# Designing a minibinder for an SgcJ/EcaC family oxidoreductase

The target is an SgcJ/EcaC family oxidoreductase from Occultella kanbiaonis.

Target sequence: MSQTSHTNAEPDLAGLDEYFADLREAWASGDARRYADLFTQDATYVIFAGIASVGRDAIARDHEPVLTKWQRGTRMSMNVLERRVLAPGVVSVLTEGGIGKGARLPLDKLQTFTLVRTADGWRCAAFQNTKRNRLFVAMNARAMRKLKGRG

Starting binder: QVEISAEELLKFLESFAKQLQDEAAFIFVERFKRRVEARREEKGGGEAKVEIPKEEAEEVMEQFLRFFKFSPKDDKELAREFLRTFERLLNR

This is the structural model for those sequences.
């Protein structure tokens, strides 16, 4: 039996790479409404240290000064770590990423996107990130080496 | 009844948000700025000065402190500088 399942394969992820390209381009453009339009009307946007923007309008309002002043001229980095189809038209995406300038962009956040397919393409219904702790990451790597060494 | 300048607290928070360079810290500061502006409008707008109770300033400081990382040495030293600077603001 060599057939591939259609329900959890490439067709269920069609347009996803383009969604993330659009997200990065919206950030770089400095247009908070364009950025917020990539989220659903009732989306939750939760970032490090417990800041939550609830709803597309709140996301736009919170990001207007970020994109036009505080982090103007920055770009978003992103590596997709995992994609999981949760249901038809619903995908969970785990990424690492960051915001910065210059040739080497940071990858200091772990991020989860819950994406839903709408008539107008993919939109994010829930976003959450956390900031990496370099000491915690090193401690986890040491712990994993000990587990692998148990035999 | 101790009150401090909301404008001075805002400048203080902006300075540390610039050092943190974090989306969350920037959003927090801009939300605080909007809260100060709303109170200024309640006082008639324009050049009106806004003062806030010490207890409210301490709450804002405690919330902002969450944005510092405590693992890298630079983040711990920045958090200590933040606390020292805030103490001076309260004692003016």
């Amino acid at each position: 039996m060599s057939q591939t399942s259609h329900t959890n394969a490439e067709p269920d992820l069609a347009g996803l790479d383009e969604y993330f390209a659009d997200l990065r381009e919206a950030w770089a453009s400095g247009d908070a409404r364009r950025y917020a339009d990539l989220f659903t009307q009732d989306a939750t946007y939760v970032i490090f240290a417990g800041i939550a923007s609830v709803g597309r309008d709140a996301i736009a309002r919170d990001h207007e000064p970020v994109l036009t002043k505080w982090q103007r001229g920055t770009r978003m980095s992103m590596n997709v770590l995992e994609r999981r189809v949760l249901a038809p038209g619903v995908v969970s995406v785990l990424t690492e990423g960051g915001i910065g300038k210059g040739a080497r962009l940071p990858l200091d956040k772990l991020q989860t996107f819950t994406l839903v397919r709408t008539a107008d393409g993919w939109r994010c219904a829930a976003f959450q990130n956390t900031k990496r702790n370099r000491l915690f990451v090193a401690m986890n790597a040491r712990a994993m080496r000990k587990l692998k060494g148990r035999g | 009844q101790v009150e401090i300048s909301a404008e001075e607290l805002l400048k203080f928070l902006e300075s540390f948000a610039k050092q943190l360079q974090d989306e969350a810290a920037f959003i927090f500061v801009e939300r605080f700025k909007r809260r100060v502006e709303a109170r200024r409008e309640e006082k008639g707008g324009g050049e009106a000065k806004v003062e806030i109770p010490k207890e409210e300033a301490e709450e804002v400081m405690e919330q902002f402190l969450r944005f510092f990382k405590f693992s890298p040495k630079d983040d711990k030293e920045l958090a200590r500088e933040f606390l020292r600077t805030f103490e001076r603001l309260l004692n003016r």

All structures and outcomes here come from a model's predictions, and none has been measured in an experiment.

## Round 1

Binder Arg31 bonds to the target's Asp62 and Ala52 backbone, while binder Phe67 rests on target Ala49 and Ile51. What does p.Arg31Ser/p.Phe67Leu do?

The variant is predicted to bind worse, so the starting design remains the parent, the best so far. Ser31 has no lasting contact, and Leu67 meets target Phe48 and Ala49. Serine is probably too short to replace arginine's bonds.

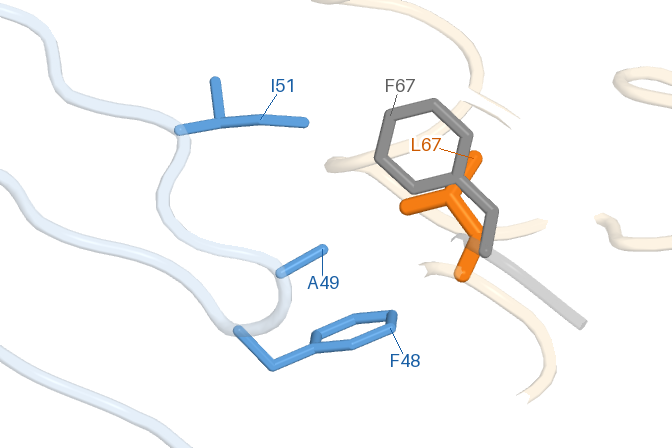
Binder p.Phe67Leu, old side chain gray and new orange, with target Phe48, Ala49 and Ile51 in blue. Only one of the repeated predictions is pictured each time, with dashes for its possible hydrogen bonds; the text counts only contacts that most of the models share.

## Round 2

Binder Glu23 touches target Trp27 and Ile47 and hydrogen-bonds to Tyr45 and His63. Binder Lys69 lies near the similarly charged target Lys131. How does p.Glu23Leu/p.Lys69Glu fare?

It scores below the parent. Leu23 touches target Ile47 and Val66, but its side chain cannot hydrogen-bond. Glu69 finds no steady partner, so the lost bonds apparently go uncompensated.

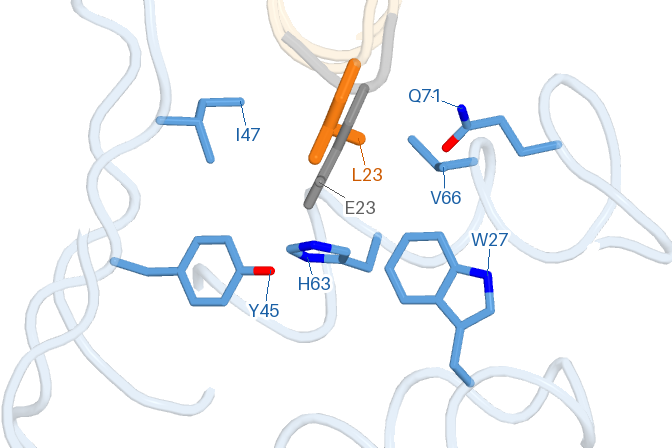
Binder p.Glu23Leu with target Tyr45, Ile47, His63 and Val66.

## Round 3

What if p.Arg31His/p.Phe67His places histidines where the binder meets target Asp62 and Ala49, respectively?

The predicted effect is negative. His31 hydrogen-bonds to target Asp62, and His67 to the target's Ala49 backbone. Histidine is mostly uncharged yet polar, so it may poorly replace both a salt bridge and a greasy ring.

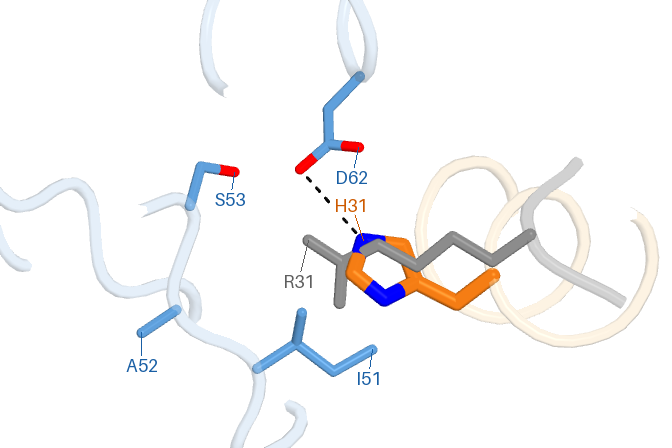
Binder p.Arg31His with target Ile51, Ala52 and Asp62.

## Round 4

Binder Phe26 lies against target Trp70 and Gln71, and binder Phe67 against target Ala49 and Ile51. What follows when p.Phe26Trp/p.Phe67Trp enlarges both rings?

The design is far less likely to bind, by the model, which cannot place it reliably. Crowding at either site is a possible cause.

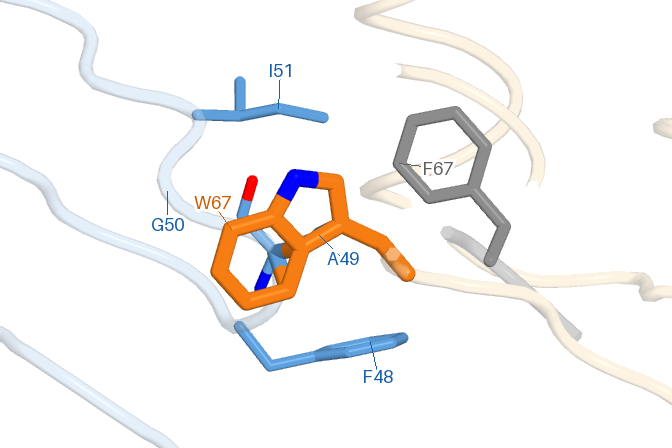
Binder p.Phe67Trp with target Phe48, Ala49 and Ile51.

## Round 5

Consider binder Glu23, bonded to target Tyr45 and His63, and binder Lys69, near target Lys131. What comes of p.Glu23Pro/p.Lys69Leu?

Predicted binding is about unchanged, and the parent stays. Pro23 nestles against target Trp27, Gln71 and Ile99, and the binder's Gln21 backbone bonds to target Gln71. These gains may offset glutamate's lost bonds. Leu69 has no stable contact.

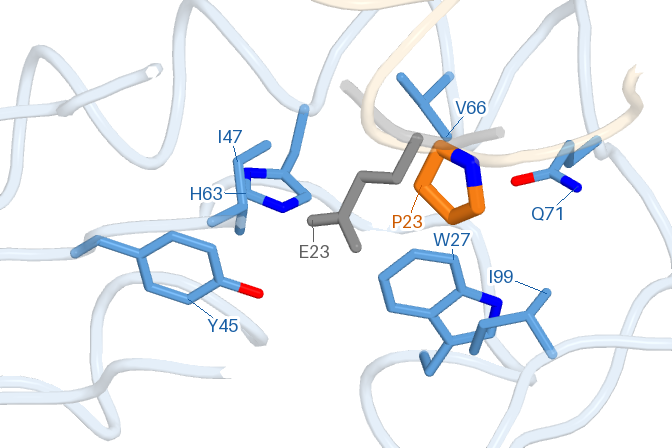
Binder p.Glu23Pro with target Trp27, Gln71 and Ile99.

## Round 6

Binder Gln21, in a loop, grazes target Gln71, while binder Val29, in helix 2, grazes target Trp70. Does p.Gln21Pro/p.Val29Trp matter?

It is expected to reduce affinity sharply, and no dependable complex emerges. Proline may distort the loop, or tryptophan may be too bulky.

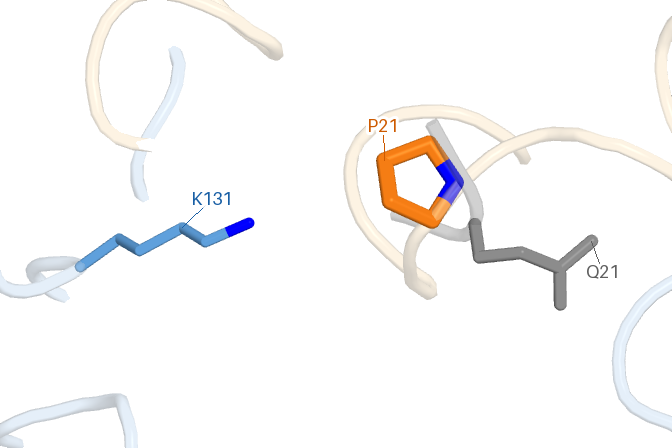
Binder p.Gln21Pro with target Lys131.

## Round 7

In the binder's loops, Ser71 only brushes target Asn133, and Arg92 has no regular target partner. How does p.Ser71Leu/p.Arg92Lys compare?

It is predicted to bind better and becomes the parent. Neither new residue holds a target contact, but binder Phe67 and Phe70 gain packing against target Phe48 and Asn133, respectively. Binder Asp22 moves its salt bridge from target Lys131 to Lys109. The benefit may be indirect, through a repositioned loop.

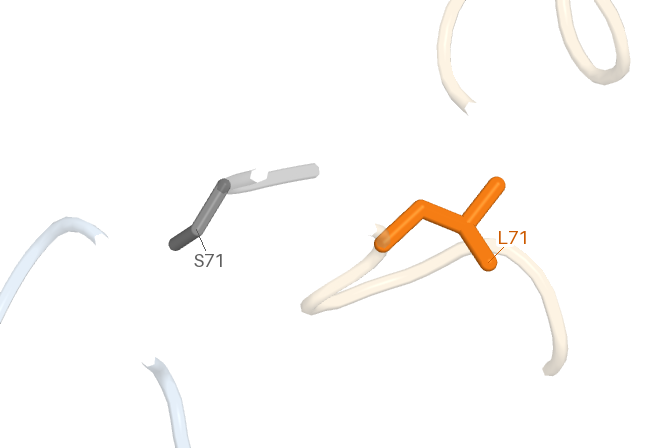
Binder p.Ser71Leu in superposed designs, with no target residue near enough to draw.

## Round 8

In this parent, Glu23 still bonds to target Tyr45 and His63, and binder Phe70 leans on target Phe48 and Asn133. What is the effect of p.Glu23Pro/p.Phe70Val?

The pair scores below the parent. Pro23 makes its round 5 contacts, while Val70 touches target Lys131 instead of the ring's partners. Proline was tolerated earlier, which suggests that valine is costly, though the backgrounds differ.

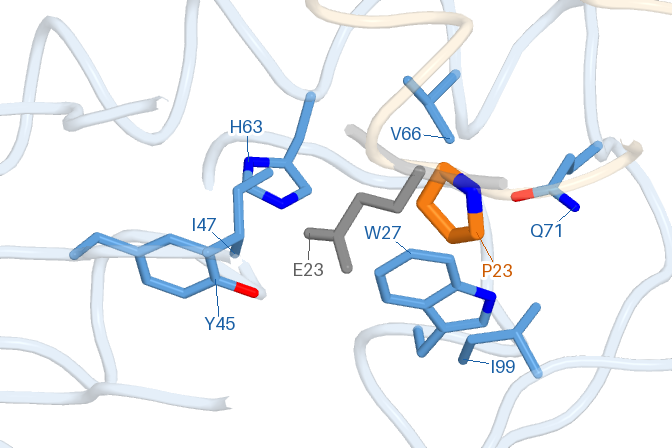
Binder p.Glu23Pro with target Trp27, Tyr45, His63 and Gln71.

## Round 9

Binder Lys76, in helix 4, has no steady target contact, unlike Glu23 with its hydrogen bonds. Where does p.Glu23Gln/p.Lys76Glu lead?

The predicted effect is strongly negative. Gln23 bonds to target His63 but not Tyr45, and binder Asp22 loses its bridge to target Lys109. The contacts do not explain so large a drop, since proline gives up these hydrogen bonds altogether.

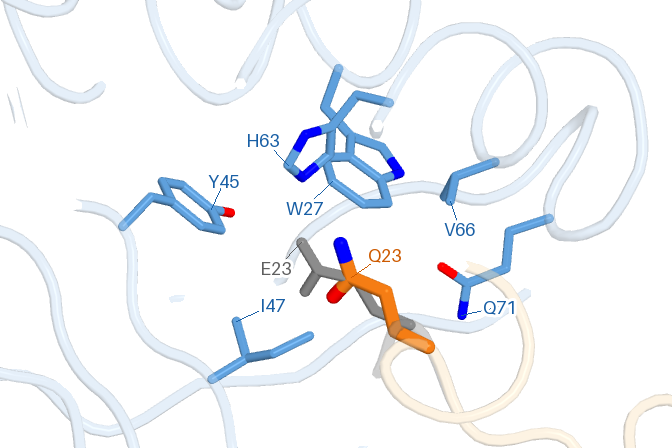
Binder p.Glu23Gln with target Tyr45, Ile47 and His63.

## Round 10

Binder Ile27 sits against target Ile51 and Asp62, and binder Phe67 covers target Phe48, Ala49 and Ile51. What happens with p.Ile27Lys/p.Phe67Trp?

The variant is predicted to bind far worse, and its placement is uncertain. Burying lysine's charge could be responsible, as could the bulk of Trp67, shared with round 4.

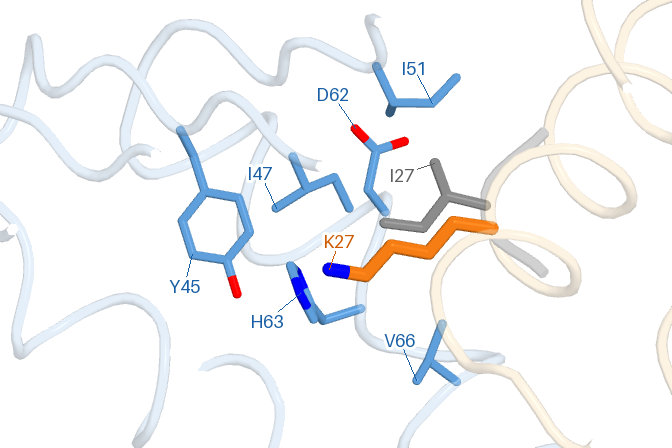
Binder p.Ile27Lys in superposed designs, with target Ile47, Ile51 and Asp62.

## Round 11

Binder Glu30 touches target Pro65 and hydrogen-bonds to Trp70, while binder Phe70 meets target Phe48 and Asn133. How is p.Glu30Ile/p.Phe70Gln received?

It scores far below the parent. Ile30 keeps the packing without the hydrogen bond, and Gln70 retains only target Phe48. Losing either the bond or the aromatic ring could account for the decline.

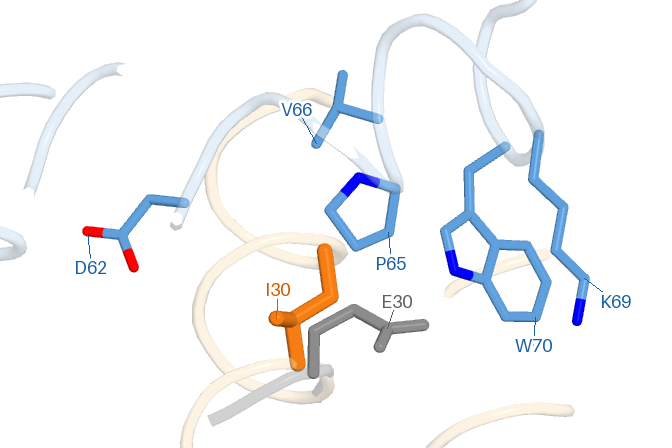
Binder p.Glu30Ile with target Pro65, Lys69 and Trp70.

## Round 12

Binder Glu14, in helix 1, rests on target Trp70, and binder Arg31 bonds to target Ala52 and Asp62. What does shortening both through p.Glu14Asp/p.Arg31Gln do?

A large reduction in affinity is expected, with no trustworthy bound structure. Glutamine cannot form arginine's salt bridge, a plausible cause that fits rounds 1 and 3, though Asp14 may contribute.

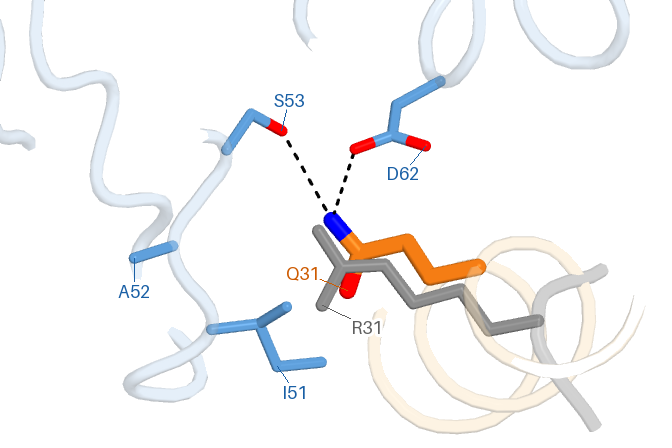
Binder p.Arg31Gln with target Ala52, Ser53 and Asp62.

## Round 13

With binder Glu23 bonded to target Tyr45 and His63, and binder Phe67 spanning target Phe48, Ala49 and Ile51, what does p.Glu23Phe/p.Phe67Leu bring?

By the model, binding becomes much less likely. Phe23 contacts target Trp27, Ile47, His63 and Val66 without hydrogen bonds, and Leu67 merely skims target Ala49. The new packing seemingly cannot repay the combined losses.

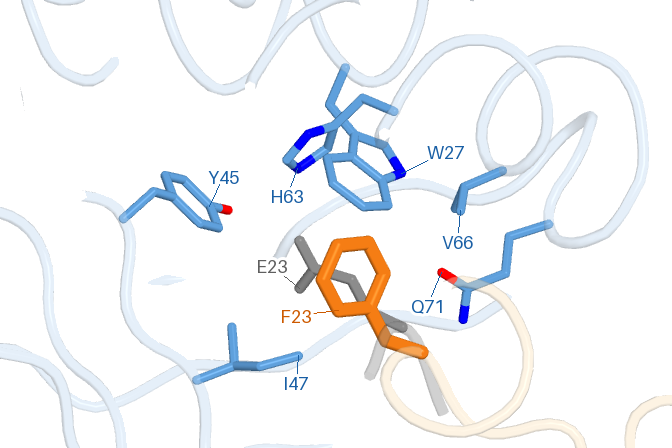
Binder p.Glu23Phe with target Trp27, Ile47, His63 and Val66.

## Round 14

Binder Phe28 contacts target Ile51, while binder Arg66, in helix 3, scarcely reaches target Phe48 and Ala49. Does p.Phe28Met/p.Arg66Ile shift the balance?

It scores roughly level with the parent and is not kept. Met28 still meets target Ile51, and Ile66 settles against target Ala49. That gain may be offset as binder Phe67 loses target Ile51.

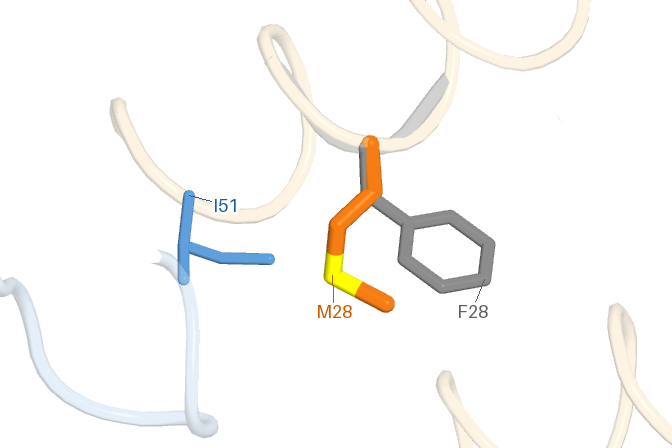
Binder p.Phe28Met with target Ile51.

## Round 15

Binder Lys69 lightly touches target Phe48, and binder Phe28 adjoins target Ile51. What about p.Phe28Leu/p.Lys69Leu?

The predicted effect is about neutral, so the parent stands. Leu28 preserves the contact with target Ile51, while Leu69 has no steady partner. Position 28 appears to accept several hydrophobic shapes.

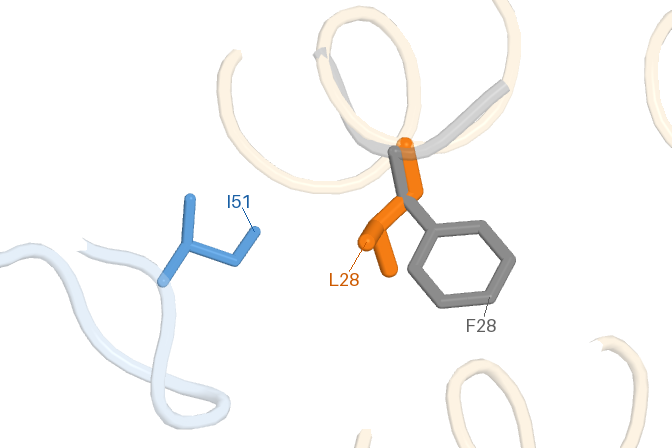
Binder p.Phe28Leu with target Ile51.

## Round 16

Binder Gln21 brushes target Trp70 and Gln71, as binder Arg66 does target Phe48 and Ala49. How does p.Gln21Asp/p.Arg66Gln turn out?

It is expected to enhance affinity and is carried forward. Asp21 only grazes target Gln71, and Gln66 target Ala49, but binder Asp22 now bridges to target Lys131 as well as Lys109. Both substitutions make the binder more negative, which may suit these lysines.

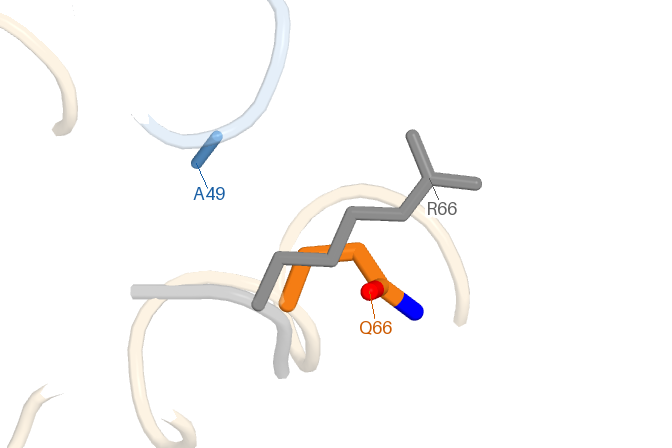
Binder p.Arg66Gln with target Ala49.

## What the predictions favor

The best design overall carries p.Gln21Asp/p.Arg66Gln/p.Ser71Leu/p.Arg92Lys. It is predicted to bind better than the starting binder, with a confidently modelled interface.

Final binder: QVEISAEELLKFLESFAKQLDDEAAFIFVERFKRRVEARREEKGGGEAKVEIPKEEAEEVMEQFLQFFKFLPKDDKELAREFLRTFERLLNK

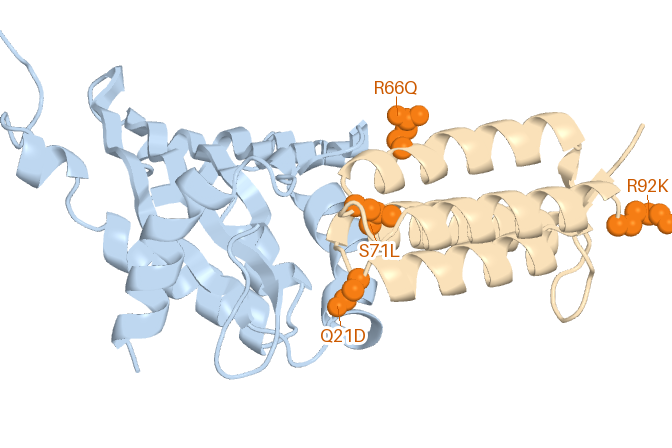
The final complex, with the target pale blue, the binder pale orange and the substituted side chains as orange spheres.

Binder helix 2 carries most of the interface, and the predictions favor keeping its polar anchors: Glu23 for target Tyr45 and His63, Glu30 for target Lys69 and Trp70, and Arg31 for target Asp62 and the Ala52 backbone. Just before this helix, acidic Asp22 pairs with target Lys109 and Lys131.

They also favor hydrophobic binder residues around these anchors: Phe26 against target Trp70, Ile27 against target Ile51, and Phe67 and Phe70 over target Phe48. Binder position 28 tolerates methionine or leucine in place of phenylalanine.

The predictions argue against removing the anchors' charges, resizing the rings at binder positions 26, 67 and 70, or putting a charge at 27, and against combining Pro21 with Trp29. Because substitutions come in pairs, each preference remains an inference. The predicted gains come from changes at or beyond the rim of the interface that leave its central residues intact.